Designing a nanobody against SepF

The target is the archaeal cell division protein SepF: MQKESEKTIYLKAYPIKSYEEVKKVKDDVQAGNIVIIRFTPLVKKSLDELSKSVEELYKFVMSTGGDIARLGEDRIVITPPGIRIYREGGLKY

The starting nanobody, numbered sequentially rather than by an antibody scheme, is: EVQLVESGGGLVQPGGSLTLSCAASGFPILLSDMAWYRQAPGKKRELVAAIDMPGKIKYMDSVKGRFTISRDNAKNSVYLQMNSLRAEDTAVYYCARMQGDFTPTASWGQGTLVTVSS

Computed backbone of the complex, before any changes:
């Protein structure tokens, strides 16, 4: 088997304050990192911007094969391909 | 602060239809797994239909083909279209916001009564 060099995967956590910051989130995830965003500033600023931001992140995740889920009351986790967010059977009956 | 307000309940004959609405405020619903639950008198509250954050939908077996859950992110609302209603569908229907996979809890609305009676 090929020898693998060590590569650091970061878990990056930061607030997003505007729709324009979605690009940074996508860039960080594209680089192979797990990103946790706190969306409280966007909720306070504009629910429309928040909706637009989350929809764009959904499309990004669907196109890359990563994952996206809510984490607690005010955070979202976004992952690159190969890292899935465990759900206990998803929504249950 | 999250608020969920259900509406659209009422008295309907068997075989009839109703549309329930759940207006959410204080939080965008597209960031949550959203669900409809119901509770008939003397019974445990049960899951009816759910839509998760990506949009995957699940139904309890007895409502499949008759009920449709949907959401409108622009109106921050979740809907339950109920067709071919039966007496056993009589219950108080609750909209629920699920907390997430790591710390599952639910925020509940006040409920809307659906009565299916001839």
């Amino acid at each position: 088997m090929q020898k693998e060099s060590e590569k650091t995967i970061y878990l990056k956590a930061y607030p997003i304050k505007s729709y324009e910051e979605v690009k940074k989130v996508k860039d960080d995830v594209q680089a192979g990192n797990i990103v946790i965003i706190r969306f409280t500033p966007l909720v306070k600023k504009s629910l429309d911007e928040l909706s637009k931001s989350v929809e764009e992140l959904y499309k990004f995740v669907m196109s890359t094969g990563g994952d996206i889920a809510r984490l607690g009351e005010d955070r979202i986790v976004i992952t690159p391909p190969g890292i899935r967010i465990y759900r206990e059977g998803g929504l249950k009956y | 602060e999250v608020q969920l307000v259900e509406s659209g309940g009422g008295l309907v004959q068997p075989g009839g239809s109703l549309t329930l609405s759940c207006a959410a405020s204080g939080f965008p619903i597209l960031l949550s797994d959203m669900a409809w639950y119901r509770q008939a008198p003397g019974k445990k509250r049960e899951l009816v239909a759910a839509i998760d954050m990506p949009g995957k939908i699940k139904y309890m077996d007895s409502v499949k083909g008759r009920f449709t859950i949907s959401r409108d992110n622009a109106k921050n609302s979740v809907y339950l279209q109920m067709n071919s209603l039966r007496a056993e569908d009589t219950a108080v229907y609750y909209c629920a916001r699920m907390q997430g996979d790591f710390t599952p809890t639910a925020s509940w609305g006040q409920g809307t009564l659906v009565t299916v009676s001839s």

All structures and binding effects here come from computation, not from measurement.

Q: Is the F102W/T103R variant predicted to hold onto the target as well as the starting design?

A: Yes, about as well. These CDR3 mutations enlarge an aromatic ring and add a positive charge, but neither design can be placed reliably on the target, so there are no contacts to compare. The starting design remains the template, the best design so far and the one that receives new mutations.

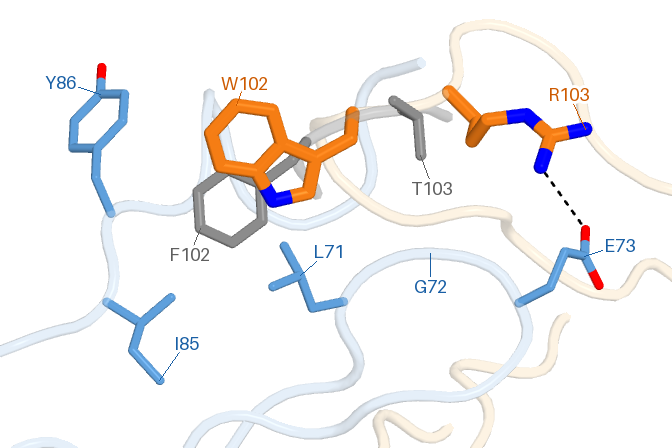
F102W/T103R is shown with old side chains in gray, new ones in orange, and target L71, G72, E73, I85 and Y86 in blue. Here and below, any dashes link polar atoms that lie close in one sampled model; the text goes by what most predictions agree on, which may be fewer bonds.

Q: Is K56R expected to increase the binder's affinity?

A: Yes, an increase is expected. The binder now has a credible pose, in which R56 of CDR2 forms a salt bridge with target D67 and rests against M62 and Y93. Arginine's broad, flat charged group probably suits both roles, despite the target's positive R84 and R87 nearby. This variant becomes the template.

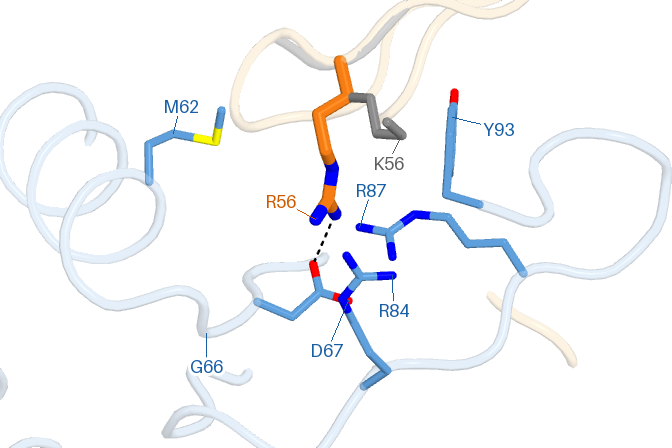
K56R is shown near target M62, D67 and Y93, with the old binder laid onto the new pose.

Q: I need a binder at least as good as the template. Does D52T/R56S clear that bar?

A: No, it is predicted to fall short. In CDR2, serine keeps none of R56's contacts, and position 52 trades target Y93 for R87. Binder D101 also leaves target Y86. The lost salt bridge is a plausible cause, though either mutation could contribute.

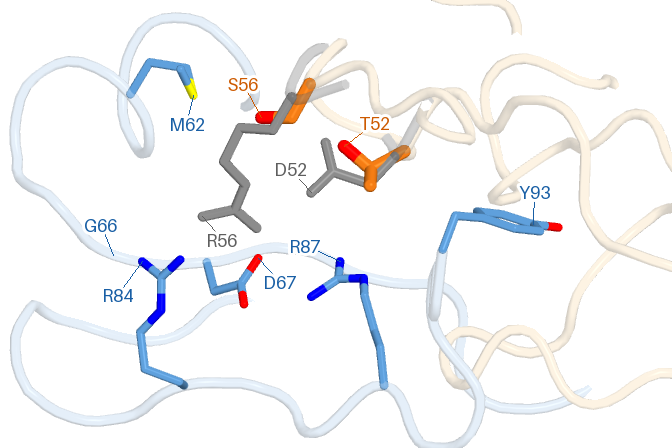
D52T/R56S is shown with target M62, D67, R87 and Y93.

Q: Would you keep the D101N/A106E variant or drop it?

A: Keep it as the new template; predicted binding improves. In CDR3, A106 has no lasting contact, whereas E106 makes a salt bridge with target R70, though near the negative E73. Binder D101 hydrogen-bonds to the backbone of target R87 and E88, a loop that N101 only grazes. New hydrogen bonds link the binder's L31 backbone to target R70, and binder K58 to the target's K92 backbone. Neither mutation can take the credit alone.

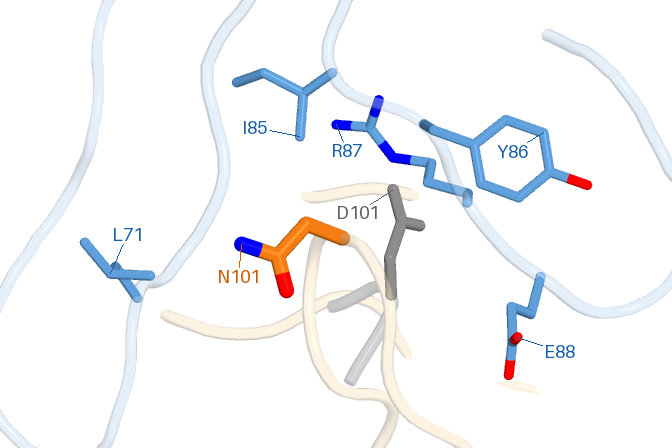
D101N is shown with target I85, Y86, R87 and E88.

Q: Can R56K be regarded as beneficial for engaging the target?

A: No, it is predicted to be detrimental. Lysine keeps the charge but loses the salt bridge to target D67 and the packing against M62 and Y93, while staying near the positive R84. Binder K58 also loses its hydrogen bond. Arginine's reach and shape seem to matter beyond its charge.

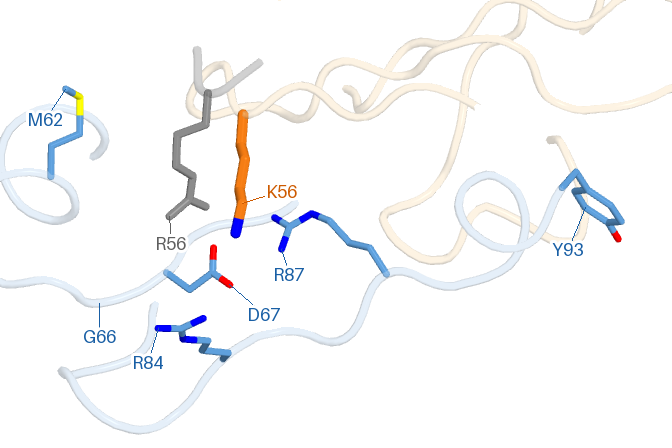
R56K is shown with target M62, D67, R84 and Y93.

Q: Does L30V/L31Y still hold onto the target as well as the template?

A: No, its predicted hold is far weaker. In the template's CDR1, L30 lies against target S51 and V54, and L31 against target F39, L50 and V54. The variant has no dependable pose. Tyrosine may be too bulky for this hydrophobic patch, though the shorter valine could share the blame.

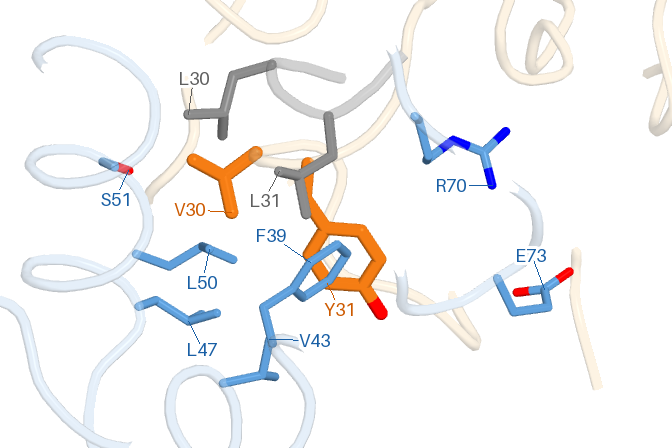
L30V/L31Y is shown with target F39, L50, S51 and R70.

Q: Is P28Y/L30I expected to raise affinity?

A: Yes, a rise is expected, and this becomes the template. Y28 reaches target L47, where proline has no steady partner. I30 keeps leucine's contacts and adds target E55. Elsewhere, binder F102 gains target L91, binder L31 leaves target V54, and binder S32 and K58 lose hydrogen bonds. Together, the CDR1 mutations probably help by covering more of the target helix.

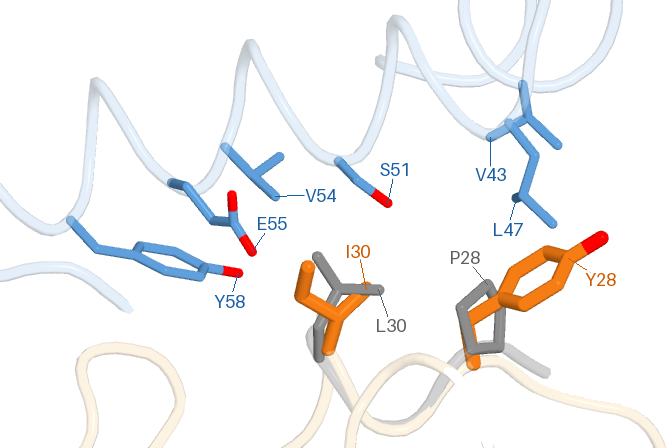
P28Y/L30I is shown with target L47, S51, V54 and E55.

Q: Does L31E/N101E clear the bar set by the template?

A: No, it is predicted to fall far short, with no reliable pose. In the template, L31 touches the hydrophobic target residues F39 and I76, and N101 sits against target E88, their backbones hydrogen-bonded. Burying a charge at 31 and putting like charges together at 101 could each be costly.

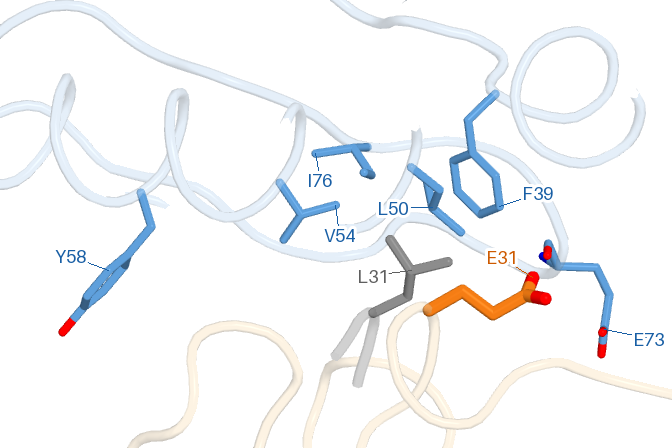
L31E is shown with target F39, L50, V54 and I76.

Q: Would you keep M53L/F102P or drop it?

A: Drop it; computed binding suffers. M53 in CDR2 lies across target Y58, A69, R70 and I76, while leucine gains I68 but loses R70 and I76. Proline gives up F102's contacts with target R87 and L91. The backbone bond between binder N101 and target E88 also goes, perhaps because proline constrains the loop.

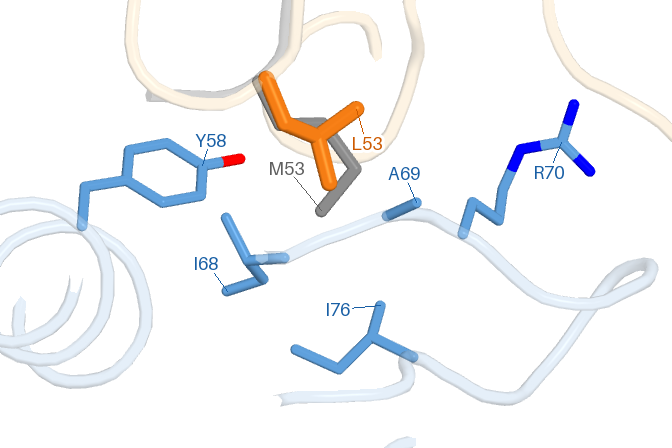
M53L is shown with target Y58, I68, A69, R70 and I76.

Q: Can L31W be regarded as beneficial?

A: No, it is predicted to be highly detrimental. Tryptophan keeps target F39 and exchanges I76 for V43 and L50. The contacts alone do not explain so large a drop, but this single mutation suggests that the patch fits leucine much better than a large ring.

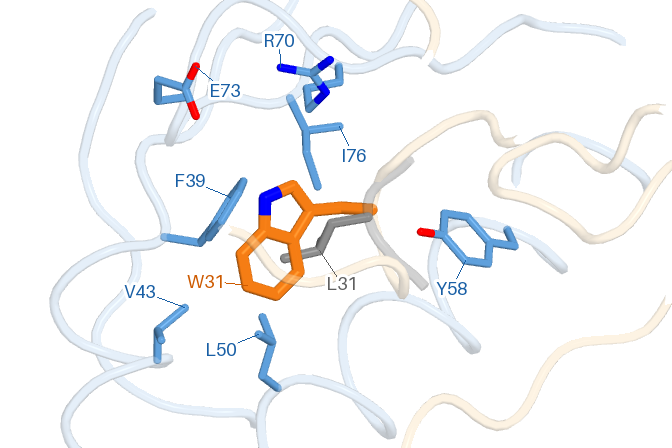
L31W is shown with target F39, V43, L50 and I76.

Q: Does M53L/K58I hold on as well as the template?

A: No, it is modelled to hold on less well. In CDR2, I58 extends lysine's contact with target L91 to K92 and Y93, but L53 again loses target R70 and I76. CDR3 contacts also rearrange, breaking the backbone bond between binder N101 and target E88. This pair alone cannot show which mutation is responsible.

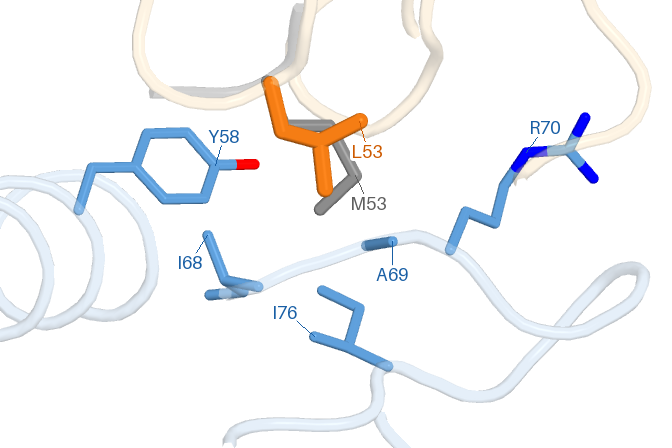
M53L is shown beside target Y58, A69, R70 and I76.

Q: Is R56S by itself expected to increase affinity?

A: No; a large decrease is expected. Serine loses target D67 and M62, the pose shifts, and even binder I30 and N101 lose their backbone hydrogen bonds. This suggests that R56 helps position the whole binder.

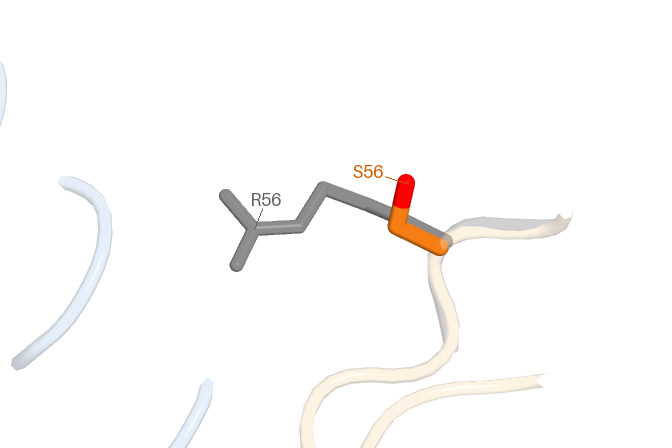
R56S is shown with the old binder laid onto the new pose.

Q: I need to at least match the template. Does I57T/F102G manage that?

A: Yes, it is predicted to surpass it by far, and it becomes the template. In CDR2, T57 loses isoleucine's faint contact with target Y93. F102 leans on target R87 and L91, whereas glycine only brushes R87, E88 and G89. Binder M53 trades target R70 for I68. These contacts do not explain the gain. Glycine may let CDR3 settle more comfortably, but its effect is not separated from threonine's.

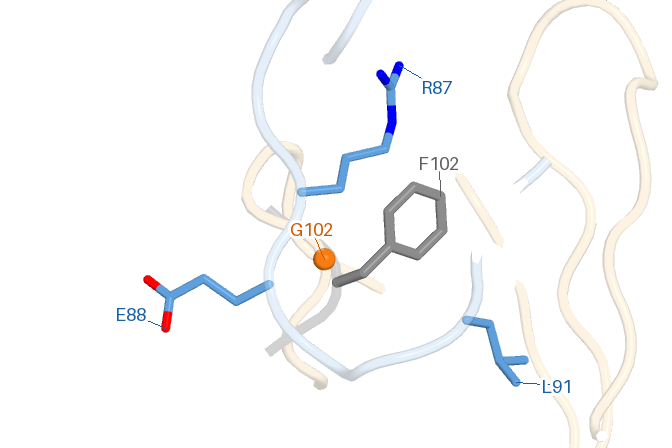
F102G is shown with target R87, E88 and L91.

Q: Would you keep K58I on its own or drop it?

A: Keep it as the template; predicted binding improves. Lysine touches only target L91, while isoleucine also covers K92 and Y93, so a branched hydrophobic side chain seems to suit this loop. Binder A50 gains target Y93 and binder T103 gains target E88, although binder D33 loses a salt bridge to target R87. M53L now looks like the liability in the earlier M53L/K58I pair.

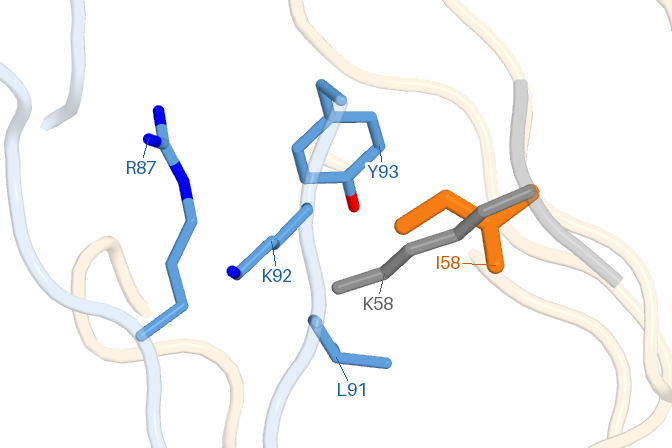
K58I is shown with target R87, L91, K92 and Y93.

Q: Can M53L/P104T be counted as beneficial?

A: No, it is computed to be very detrimental. Leucine touches target Y58, I68, A69 and I76, just as methionine does, and CDR3 position 104 has no steady contact either way. Binder R97 and E106 even gain salt bridges, so the contacts leave the loss unexplained.

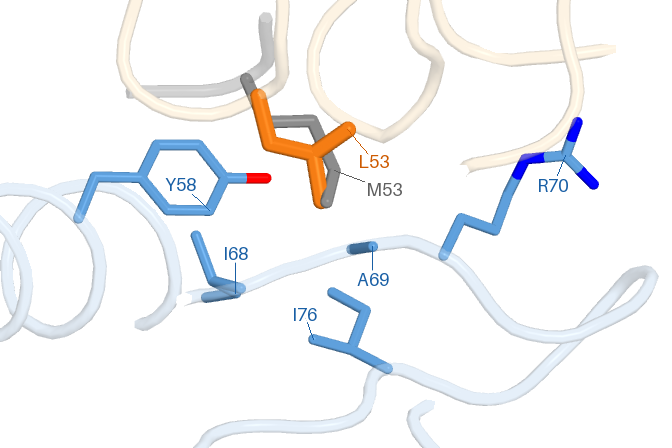
M53L is shown among target Y58, I68, A69 and I76.

Q: Does G102K still hold onto the target as well as before?

A: No, its predicted hold is weaker. Lysine packs against target E88, which glycine only skims, but binder T103 loses that same partner and binder I58 loses target K92. A long side chain here may disturb the surrounding fit.

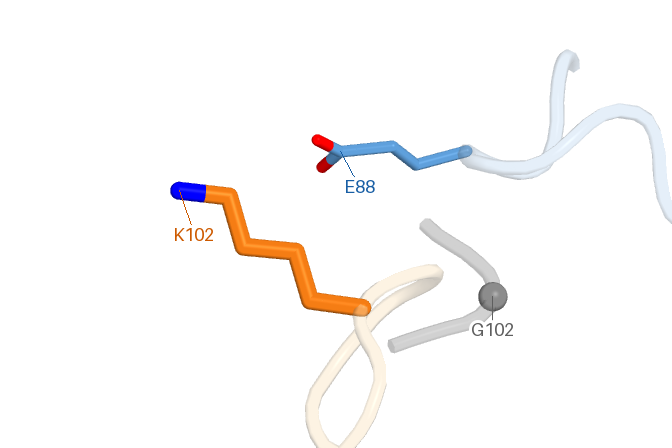
G102K is shown near target E88, with the old binder laid onto the new pose.

Q: Is M53L/G100N expected to increase affinity?

A: No; a large decrease is expected. L53 exchanges target I76 for R70, and CDR3 position 100 makes only glancing contacts before and after. Binder L31 loses target L50 and binder T103 loses target E88, while new salt bridges appear elsewhere. Every variant carrying M53L fares worse, which suggests that flexible, unbranched methionine fits better, although M53L is never tested alone.

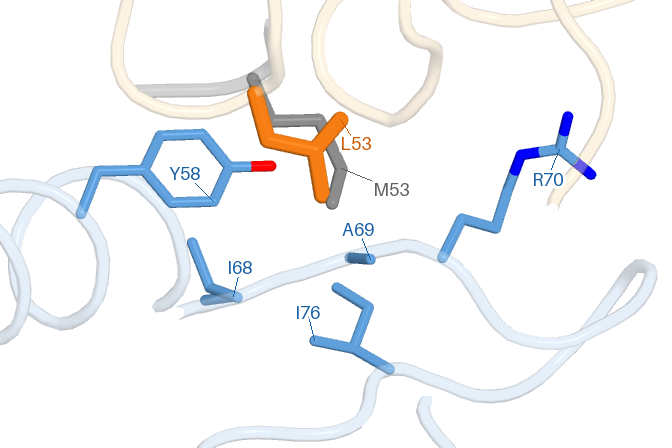
M53L is shown next to target Y58, I68, A69, R70 and I76.

Q: Does I58L clear the bar set by the template?

A: Yes, it is predicted to roughly match it. Leucine keeps target Y93 but lets go of L91 and K92, hinting that Y93 is the contact that matters most here. With no clear gain, I58 stays.

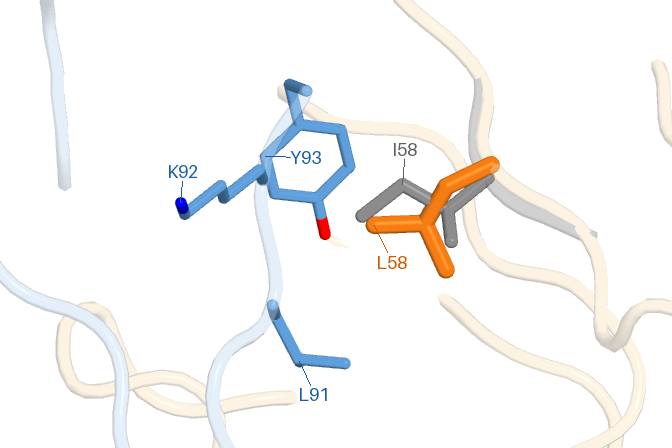
I58L is shown with target L91, K92 and Y93.

The best design overall carries P28Y/L30I/K56R/I57T/K58I/D101N/F102G/A106E. It has a confidently modelled interface and is predicted to bind far better than the starting nanobody.

Its sequence is: EVQLVESGGGLVQPGGSLTLSCAASGFYIILSDMAWYRQAPGKKRELVAAIDMPGRTIYMDSVKGRFTISRDNAKNSVYLQMNSLRAEDTAVYYCARMQGNGTPTESWGQGTLVTVSS

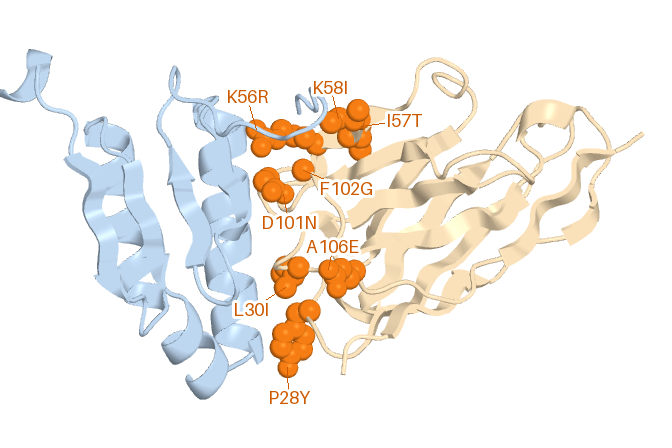
The final complex is shown with the target in pale blue, the binder in pale orange, and side chains that differ from the start as orange spheres.

Against SepF, the predictions favor a binder that covers the target's helical surface with hydrophobic CDR1 side chains: Y28 on target L47, I30 on target S51, V54 and E55, and L31 on target F39, L50 and V54. In CDR2, they favor methionine at 53 against target Y58, I68, A69 and I76, and isoleucine or leucine at 58 against target Y93. The best-supported preference is for arginine at 56, which pairs with target D67 and lies on M62. In CDR3, they favor glycine at 102, between N101 and T103, which both contact target E88.

The predictions argue against lysine or serine at binder position 56, tryptophan at 31 and lysine at 102. Less certainly, because the evidence comes from paired mutations, they also discourage tyrosine or glutamate at 31, leucine at 53 and proline at 102.